Biochemist: The target is an HD-GYP domain-containing protein from Bacillaceae, and the binder is a minibinder.
Target sequence: MNYTNDKTIQPTTTPISFKPLEELWNHDLYTFQHSLRVAELLHKFAKYLSYSDTTIHLLYELGAKHDVGKIIIPTSILNKTDALQHFEKQKIFMHTIFGREILKHYHTDEVFLDSVLYHHENEDGSGYPHGISGSNIPMYAKMLRVVDSYDAMTNNRSYQNAFPPEVALEELRSLSGKWYDPEVVDNFIKMMKLLEESKEESKTILRY
Starting binder sequence: SFAKVIFSGGFSANDILEMLKNVVIVFKLRGLDGSDEFKEYLEEAKKEIEKNRDKLSGEDYKEMMDFVESN

Structure prediction before any mutation:
Amino acid sequence: MNYTNDKTIQPTTTPISFKPLEELWNHDLYTFQHSLRVAELLHKFAKYLSYSDTTIHLLYELGAKHDVGKIIIPTSILNKTDALQHFEKQKIFMHTIFGREILKHYHTDEVFLDSVLYHHENEDGSGYPHGISGSNIPMYAKMLRVVDSYDAMTNNRSYQNAFPPEVALEELRSLSGKWYDPEVVDNFIKMMKLLEESKEESKTILRY
Amino acid sequence: SFAKVIFSGGFSANDILEMLKNVVIVFKLRGLDGSDEFKEYLEEAKKEIEKNRDKLSGEDYKEMMDFVESN
């Protein structure tokens, strides 16, 4: 079982050796933990959408590896909080470019590599690094965009307290068609509500 | 290339050196520190350091060149 707080990387589906993830853990523990949570959630999302086992595994790998380019970025920039200036935020954008360059030696699938490069692109073209929009964004990048945002909103950071899941889902909905592909965000919200209902039913059953 | 992106970002000299080092670490982690791609990275890093020499102190220039040449 893959544990989000465990420093040992144990993928749930495939034991793939990827030494840069160990370095990411040493470089920025928050990003490492975030990536593992995103991998788990993206894996669940792919299963919910009835993708093949091959694609479900690929999406798990995408989640786990999407931020690996942050190893190149100085920790002083990554760990800045409320003081980040606009131009300093642009320096962080480079992680998508570095990530693609790092991963091209592990993955030959161009859709995978493009999904790493474009995972911060927005449906309306307001994202980075290239400002592409709509159908030019790979579907896996669109899925990752939603899951990545949800994890970022629902987990504590040095500069931000976590939102309740219901608040995070409403925020995702409010940016449908802007940051997120409307169908992707709608399906994600449906999945998350079903997962919450299952937890409530399990608690009720245990009482009776 | 890593080197061109690093020097295009408006980073301080100290941050640039850290990023150049981090790229080398990642090449080594991937087992690519003997590859043609690694050699190309080092040559491009030297070119970018020279291209930006007028923006670097003599100490920063020497430190960056010493690092790249030691690899």
Every structure and every ranking we discuss is computed; nothing here has been measured at the bench. The starting design is the current lead, so take E37Q, in the binder's helix 3. How does that variant fare?

Structural biologist: It ranks level with the current lead, which stays as it is. Glu37 hydrogen-bonds to the target's His105 but also sits near Glu101, a like charge. Gln37 makes no steady contact, while the backbone of the binder's Arg30 picks up a hydrogen bond to His105. Losing a repulsion along with a hydrogen bond may roughly cancel out.

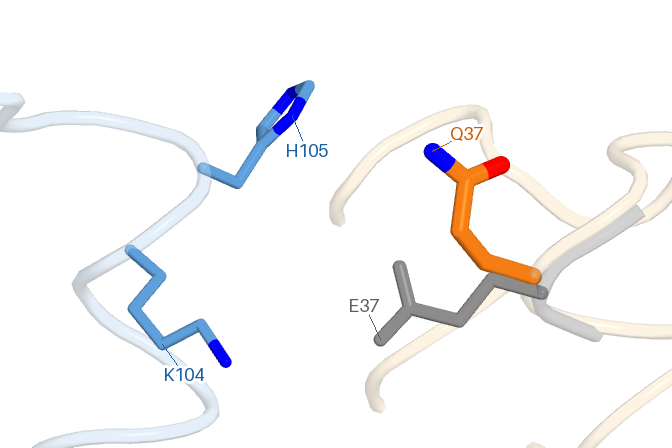
E37Q in close-up, with the old side chain in gray, the new one in orange, and the target's Lys104 and His105 in blue. Throughout, dashed lines are the polar contacts of just the one model drawn; the text follows the consensus of the predictions, so the two can differ.

Biochemist: Next is L29I in helix 2, a swap between two apolar side chains of the same size.

Structural biologist: Predicted affinity is higher, and Ile29 is carried forward. Leu29 packs against the target's Glu23; Ile29 keeps that contact and adds Pro20. Elsewhere, the binder's Val5 gains Ile97, and Glu37 no longer sits close to Glu101. The extra apolar contact with Pro20 probably helps.

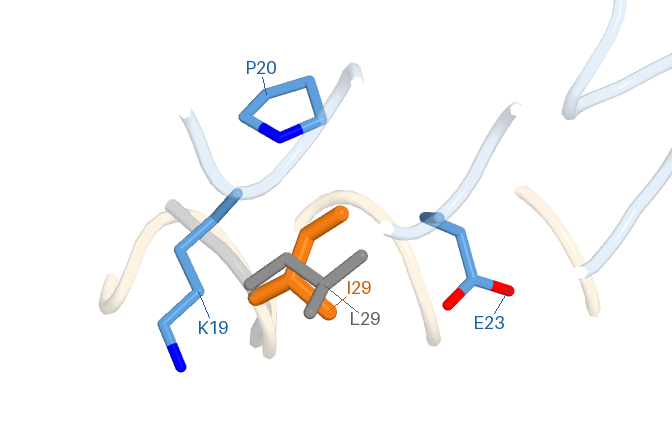
L29I in close-up, with the target's Lys19, Pro20 and Glu23.

Biochemist: With Ile29 in the current lead, consider three swaps in helix 2 together: D15L, I29Y and R30F.

Structural biologist: This variant ranks far lower, so none of the three is kept. In the current lead, Asp15 packs on the target's Pro74, Ile29 on Pro20 and Glu23, and Arg30 on Ile102, His105 and Tyr106, with hydrogen bonds to the backbone of Glu101 and Ile102. The variant has no reliably predicted placement, so its new contacts can't be read. Nor can the blame be assigned to any one swap.

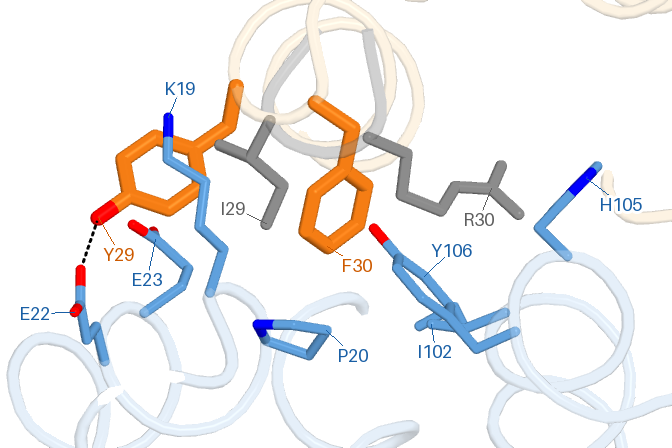
R30F and I29Y in close-up, with the target's Lys19, Pro20, Glu22, Glu23, Ile102, His105 and Tyr106.

Biochemist: Now a single swap in the middle of helix 2, M19L. Both side chains are apolar.

Structural biologist: Predicted affinity is far lower, and Met19 stays. Yet Leu19 still touches the same target residues as Met19: Ile72, Pro74 and Phe98. The only recorded loss is Val5's contact with Ile97, so the contacts don't really account for so large a drop.

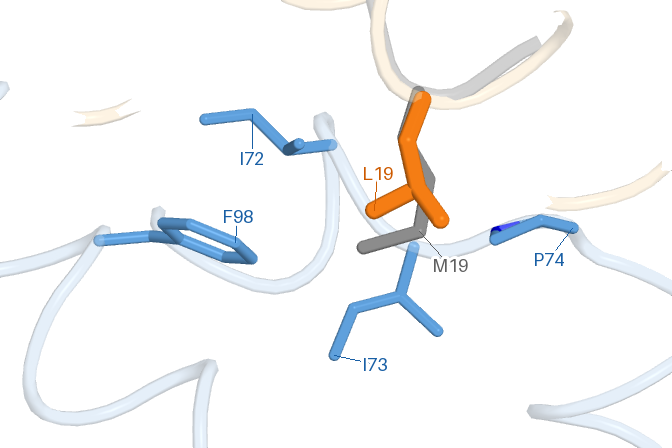
M19L in close-up, with the target's Ile72, Ile73, Pro74 and Phe98.

Biochemist: What about M19R, which puts a positive charge at that same position?

Structural biologist: It ranks far below the current lead, which is unchanged. The model no longer settles on a dependable binding arrangement, so there are no new contacts to interpret. Met19 sits against Ile72, Pro74 and Phe98 of the target, and a charged side chain is likely a poor match for such apolar surroundings.

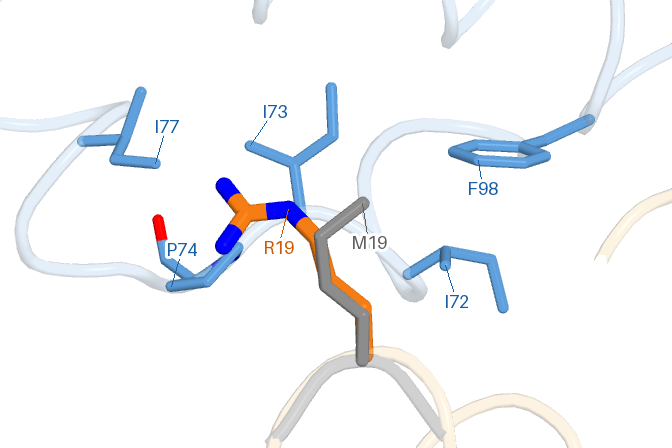
M19R in close-up, the variant laid onto the earlier design's pose, with the target's Ile72, Ile73, Pro74, Ile77 and Phe98.

Biochemist: And M19R combined with F11I, in the loop before helix 2, and I29L, which restores the starting residue at 29?

Structural biologist: Far lower in the ranking again, and nothing is carried forward. Phe11 had packed on the target's Ile77 and Lys91, and Ile29 on Pro20 and Glu23, but this variant also lacks a trustworthy pose. Since M19R alone does just as badly in kind, it may be enough to explain the result; F11I can't be judged from this combination.

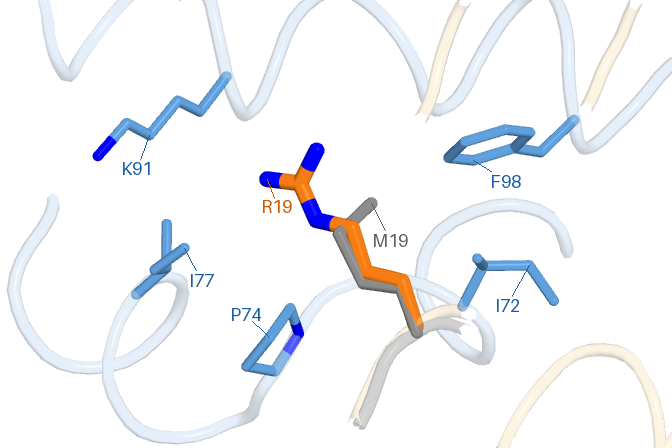
M19R in close-up, the variant laid onto the earlier design's pose, with the target's Ile72, Pro74, Ile77, Lys91 and Phe98.

Biochemist: Then R30M, near the end of helix 2, which trades a charged side chain for an apolar one.

Structural biologist: This one ranks higher, and Met30 joins Ile29 in the current lead. Arg30 hydrogen-bonds to the backbone of the target's Glu101 and Ile102 and packs on Ile102, His105 and Tyr106. Met30 gives up those hydrogen bonds and the Ile102 contact but still packs on His105 and Tyr106. Glu37 regains its hydrogen bond to His105, again near Glu101. An uncharged side chain may simply suit this packing better.

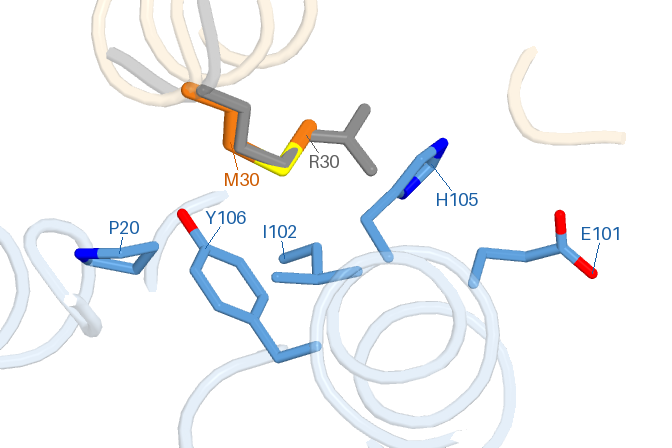
R30M in close-up, with the target's Pro20, Glu101, Ile102, His105 and Tyr106.

Biochemist: I25K is also in helix 2, and it adds a positive charge.

Structural biologist: Its ranking is essentially unchanged, so Ile25 stays for now. Ile25 only grazes the target's Glu23, whereas Lys25 packs on it and forms a salt bridge, as opposite charges can. Meanwhile Asp15 loses its contact with Ile77. Why the new salt bridge brings no predicted gain isn't clear from the contacts.

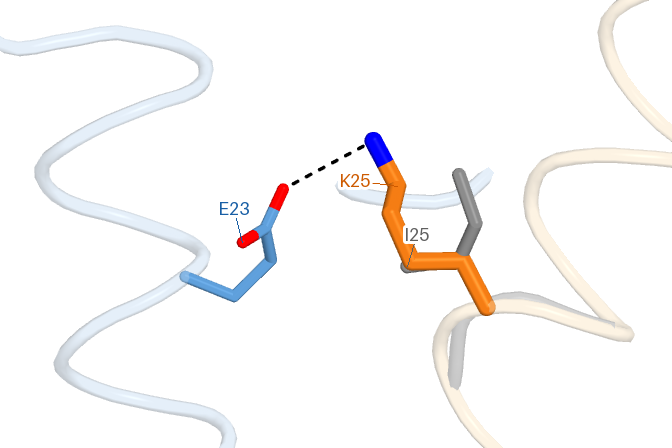
I25K in close-up, with the target's Glu23.

Biochemist: How about D54S, over in helix 3?

Structural biologist: No real difference in predicted affinity, and the current lead keeps Asp54. Neither Asp54 nor Ser54 has a steady contact with the target, which fits a position away from the interface.

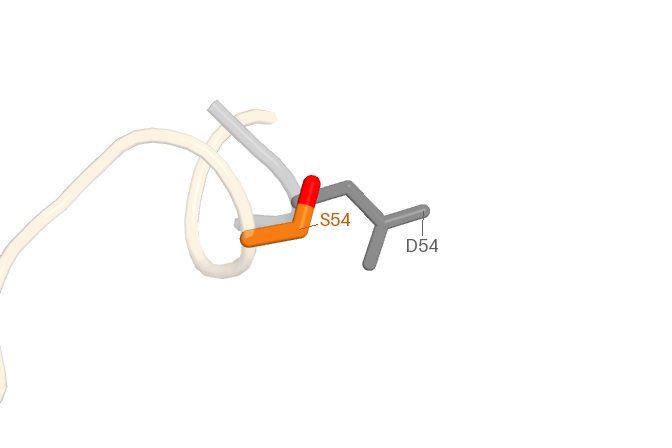
D54S in close-up, with no target residue close enough to be drawn.

Biochemist: Let's look at I25K again, now alongside D15N at the start of helix 2 and E69K in helix 4.

Structural biologist: Together they rank higher, so Asn15, Lys25 and Lys69 all enter the current lead. Asn15 keeps Asp15's contact with the target's Pro74 but not the one with Ile77. Lys25 again pairs with Glu23, and position 69 touches nothing before or after. The nearby loop shifts its contacts: the backbones of Ile6 and Ser8 now hydrogen-bond to Lys91, and that of Gly10 to Gln90, while Phe11 loses Ile77, Lys91 and Met94. I25K alone was neutral in the previous background, but the gain can't be pinned on either of the other swaps.

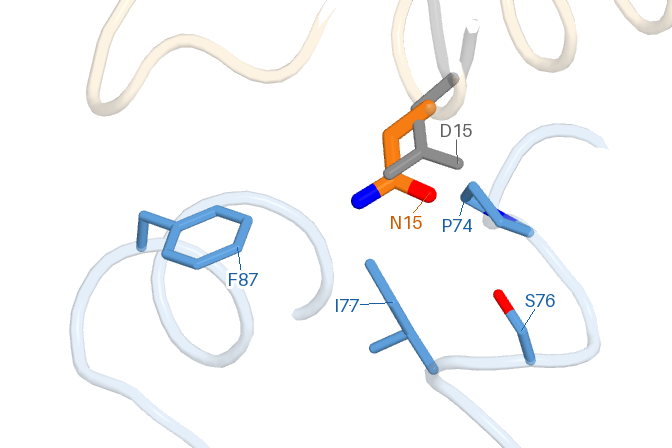
D15N in close-up, with the target's Pro74, Ser76, Ile77 and Phe87.

Biochemist: Against this new background, does M19L behave any differently?

Structural biologist: It still ranks lower, though the drop is less severe, and Met19 remains. Met19 now packs on the target's Ile72, Pro74, Lys91 and Phe98; Leu19 keeps only Ile72 and Pro74. Phe11 recovers Ile77, Lys91 and Met94, but Val5 loses Ile97, and the backbone hydrogen bonds from Ile6 and Ser8 to Lys91 disappear. Leucine's shorter side chain may be part of the reason.

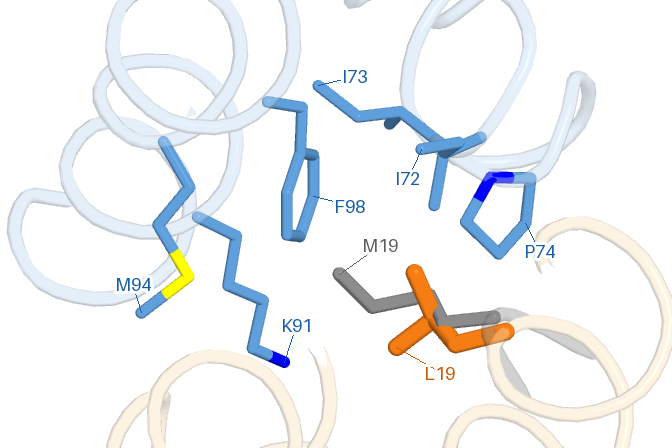
M19L in close-up, with the target's Ile72, Ile73, Pro74, Lys91, Met94 and Phe98.

Biochemist: Further along helix 2, V26W replaces a small side chain with a very large one.

Structural biologist: Predicted affinity falls a long way, and Val26 is retained. Val26 packs on the target's Ile71 and Ile102. Trp26 keeps Ile102 and reaches His105 but gives up Ile71. The backbone hydrogen bonds of Ile6, Ser8 and Gly10 vanish too, although Phe11 regains Lys91 and Asn15 regains Ile77. Tryptophan is probably too bulky here.

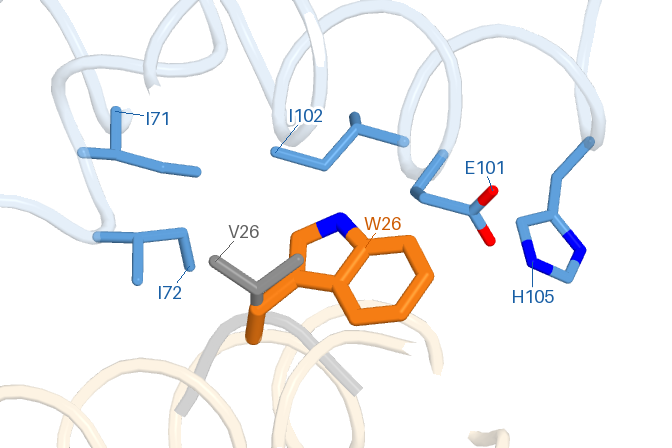
V26W in close-up, with the target's Ile71, Ile72, Glu101, Ile102 and His105.

Biochemist: Now K25G, which removes the side chain at 25 altogether.

Structural biologist: That variant ranks far lower, and Lys25 stays. Gly25 has no steady contact, so the packing and salt bridge with Glu23 are gone, as are Val5's contact with Ile97 and the backbone hydrogen bonds from Ile6 and Ser8. Because Ile25 and Lys25 ranked alike earlier, the missing salt bridge is unlikely to be the whole story; glycine's tendency to loosen helices may matter more.

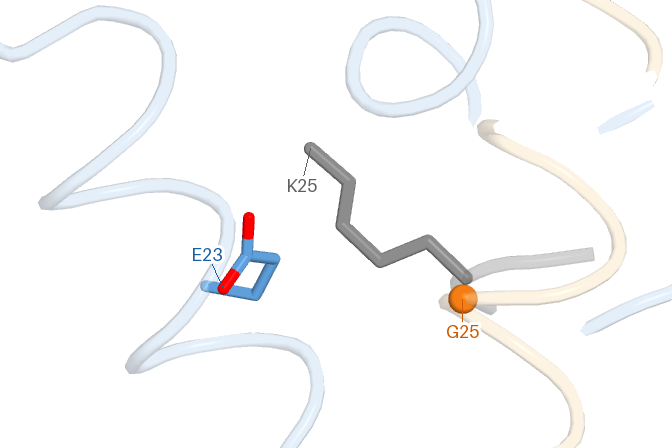
K25G in close-up, with the target's Glu23.

Biochemist: Another trio: S12D in the loop, N15E in helix 2 and E37L in helix 3.

Structural biologist: It ranks lower, and the current lead is unaltered. Ser12 packs on the target's Phe87, but Asp12 has no steady contact. Glu15 keeps Pro74, adds Ile77 and forms a salt bridge with Lys91. Glu37 had a salt bridge with Lys104 and a hydrogen bond to His105; Leu37 merely brushes His105. Phe11 regains its packing while the loop's backbone hydrogen bonds are lost. With three swaps at once, no single cause stands out.

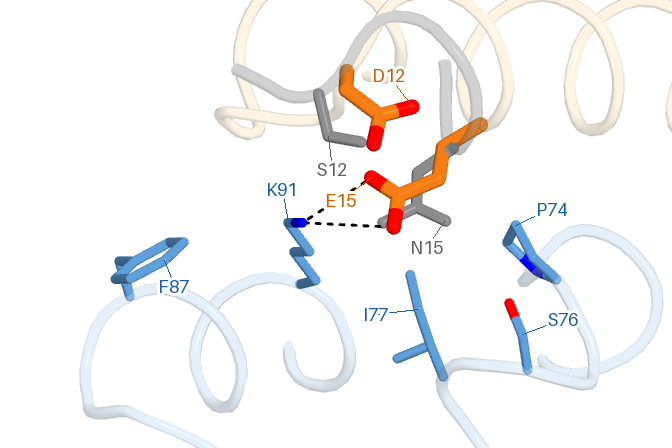
N15E and S12D in close-up, with the target's Pro74, Ser76, Ile77, Phe87 and Lys91.

Biochemist: And E18Y with N22R, both in helix 2, plus E37R in helix 3?

Structural biologist: Far lower, and all three are dropped. Tyr18 packs on the target's Pro74, as Glu18 did. Arg22 gains a salt bridge with Glu23 and a hydrogen bond to His27, but keeps only one of Asn22's hydrogen bonds to the backbone of Ile71 and Ile72, the one to Ile71. Arg37 pairs with Glu101 yet now sits near Lys104, a like charge. The loop's backbone hydrogen bonds go as well. New salt bridges clearly don't guarantee a better prediction, but the swaps can't be separated.

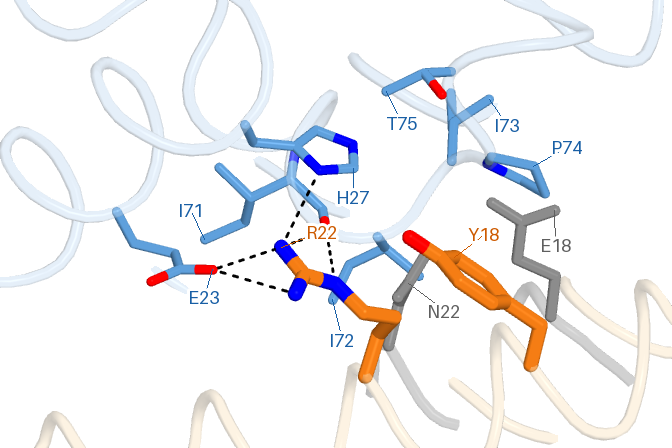
N22R and E18Y in close-up, with the target's Glu23, His27, Ile71, Ile72, Ile73, Pro74 and Thr75.

Biochemist: Back to position 19 with M19Y, an aromatic side chain this time.

Structural biologist: It ranks far lower, and Met19 holds its place. Tyr19 actually keeps all of Met19's target contacts and adds Ile73 and Ile77. However, Val5 loses Ile97, Asn15 loses Pro74, and Gly10's backbone loses its hydrogen bond to Gln90. The bulkier ring may be disturbing its neighbors.

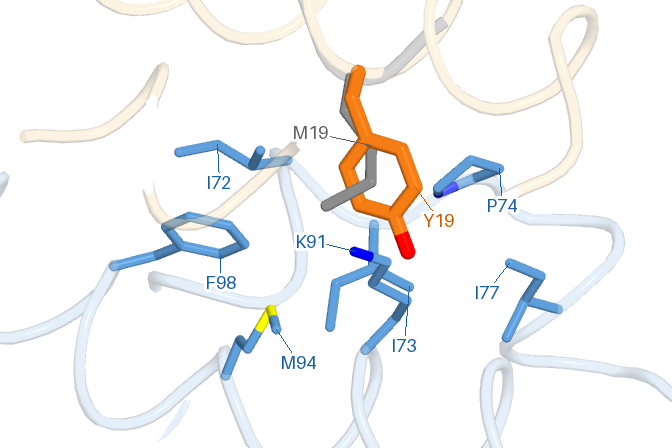
M19Y in close-up, with the target's Ile72, Ile73, Pro74, Ile77, Lys91, Met94 and Phe98.

Biochemist: What does S8Q do, in the loop after helix 1?

Structural biologist: It makes about no difference to the ranking, so Ser8 stays. The hydrogen bond to the target's Lys91 comes from the backbone at position 8 and survives the swap, which probably explains the tolerance.

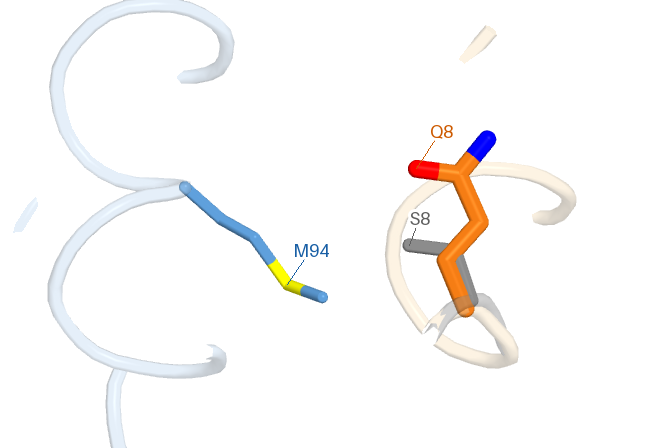
S8Q in close-up, with the target's Met94.

Biochemist: Which design comes out on top overall, and how does it compare with the start?

Structural biologist: The best is the current lead, carrying D15N, I25K, L29I, R30M and E69K. Its predicted affinity is far higher than the starting design's, and its modelled interface is confident.
Final binder sequence: SFAKVIFSGGFSANNILEMLKNVVKVFKIMGLDGSDEFKEYLEEAKKEIEKNRDKLSGEDYKEMMDFVKSN

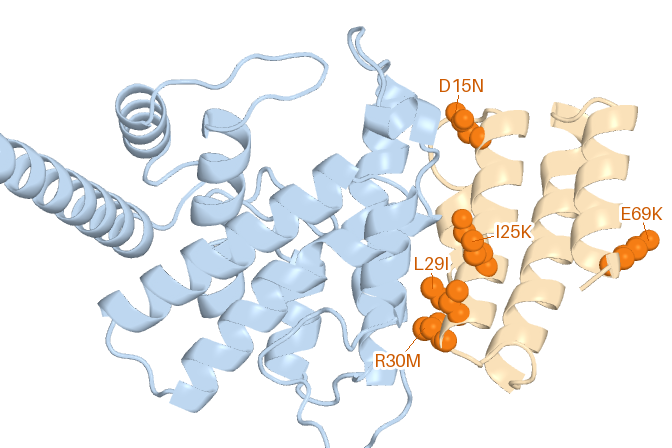
The whole final complex, with the target in pale blue, the binder in pale orange, and the side chains that differ from the start as orange spheres.

Biochemist: So what does this target want from a binder?

Structural biologist: The predictions favor an apolar face on helix 2. Position 19 is the most demanding: methionine, against the target's Ile72, Pro74, Lys91 and Phe98, outranks leucine, arginine and tyrosine. Position 26 favors a small apolar side chain such as valine over tryptophan. Isoleucine suits position 29, beside Pro20 and Glu23, and methionine suits 30, beside His105 and Tyr106. At 25, lysine can pair with Glu23, though isoleucine ranked level in an earlier background; glycine is the one to avoid.

Around that face, Asn22 bonds to the backbone of Ile71 and Ile72, and Phe2 and Val5 pack near Phe98. Keeping them is sensible, but arginine at 22 was seen only in a trio, and 2 and 5 were never varied. The loop's backbone hydrogen bonds to Gln90 and Lys91 accompany the best design, while the side chain at 8 seems free to change. Glu37 contacts Lys104 and His105, yet glutamine there was neutral in the starting design, and leucine and arginine appeared only in combinations. The broad cautions are to keep charge and bulky rings out of position 19, avoid oversized side chains at 26, and not count on added contacts or salt bridges alone to improve a prediction.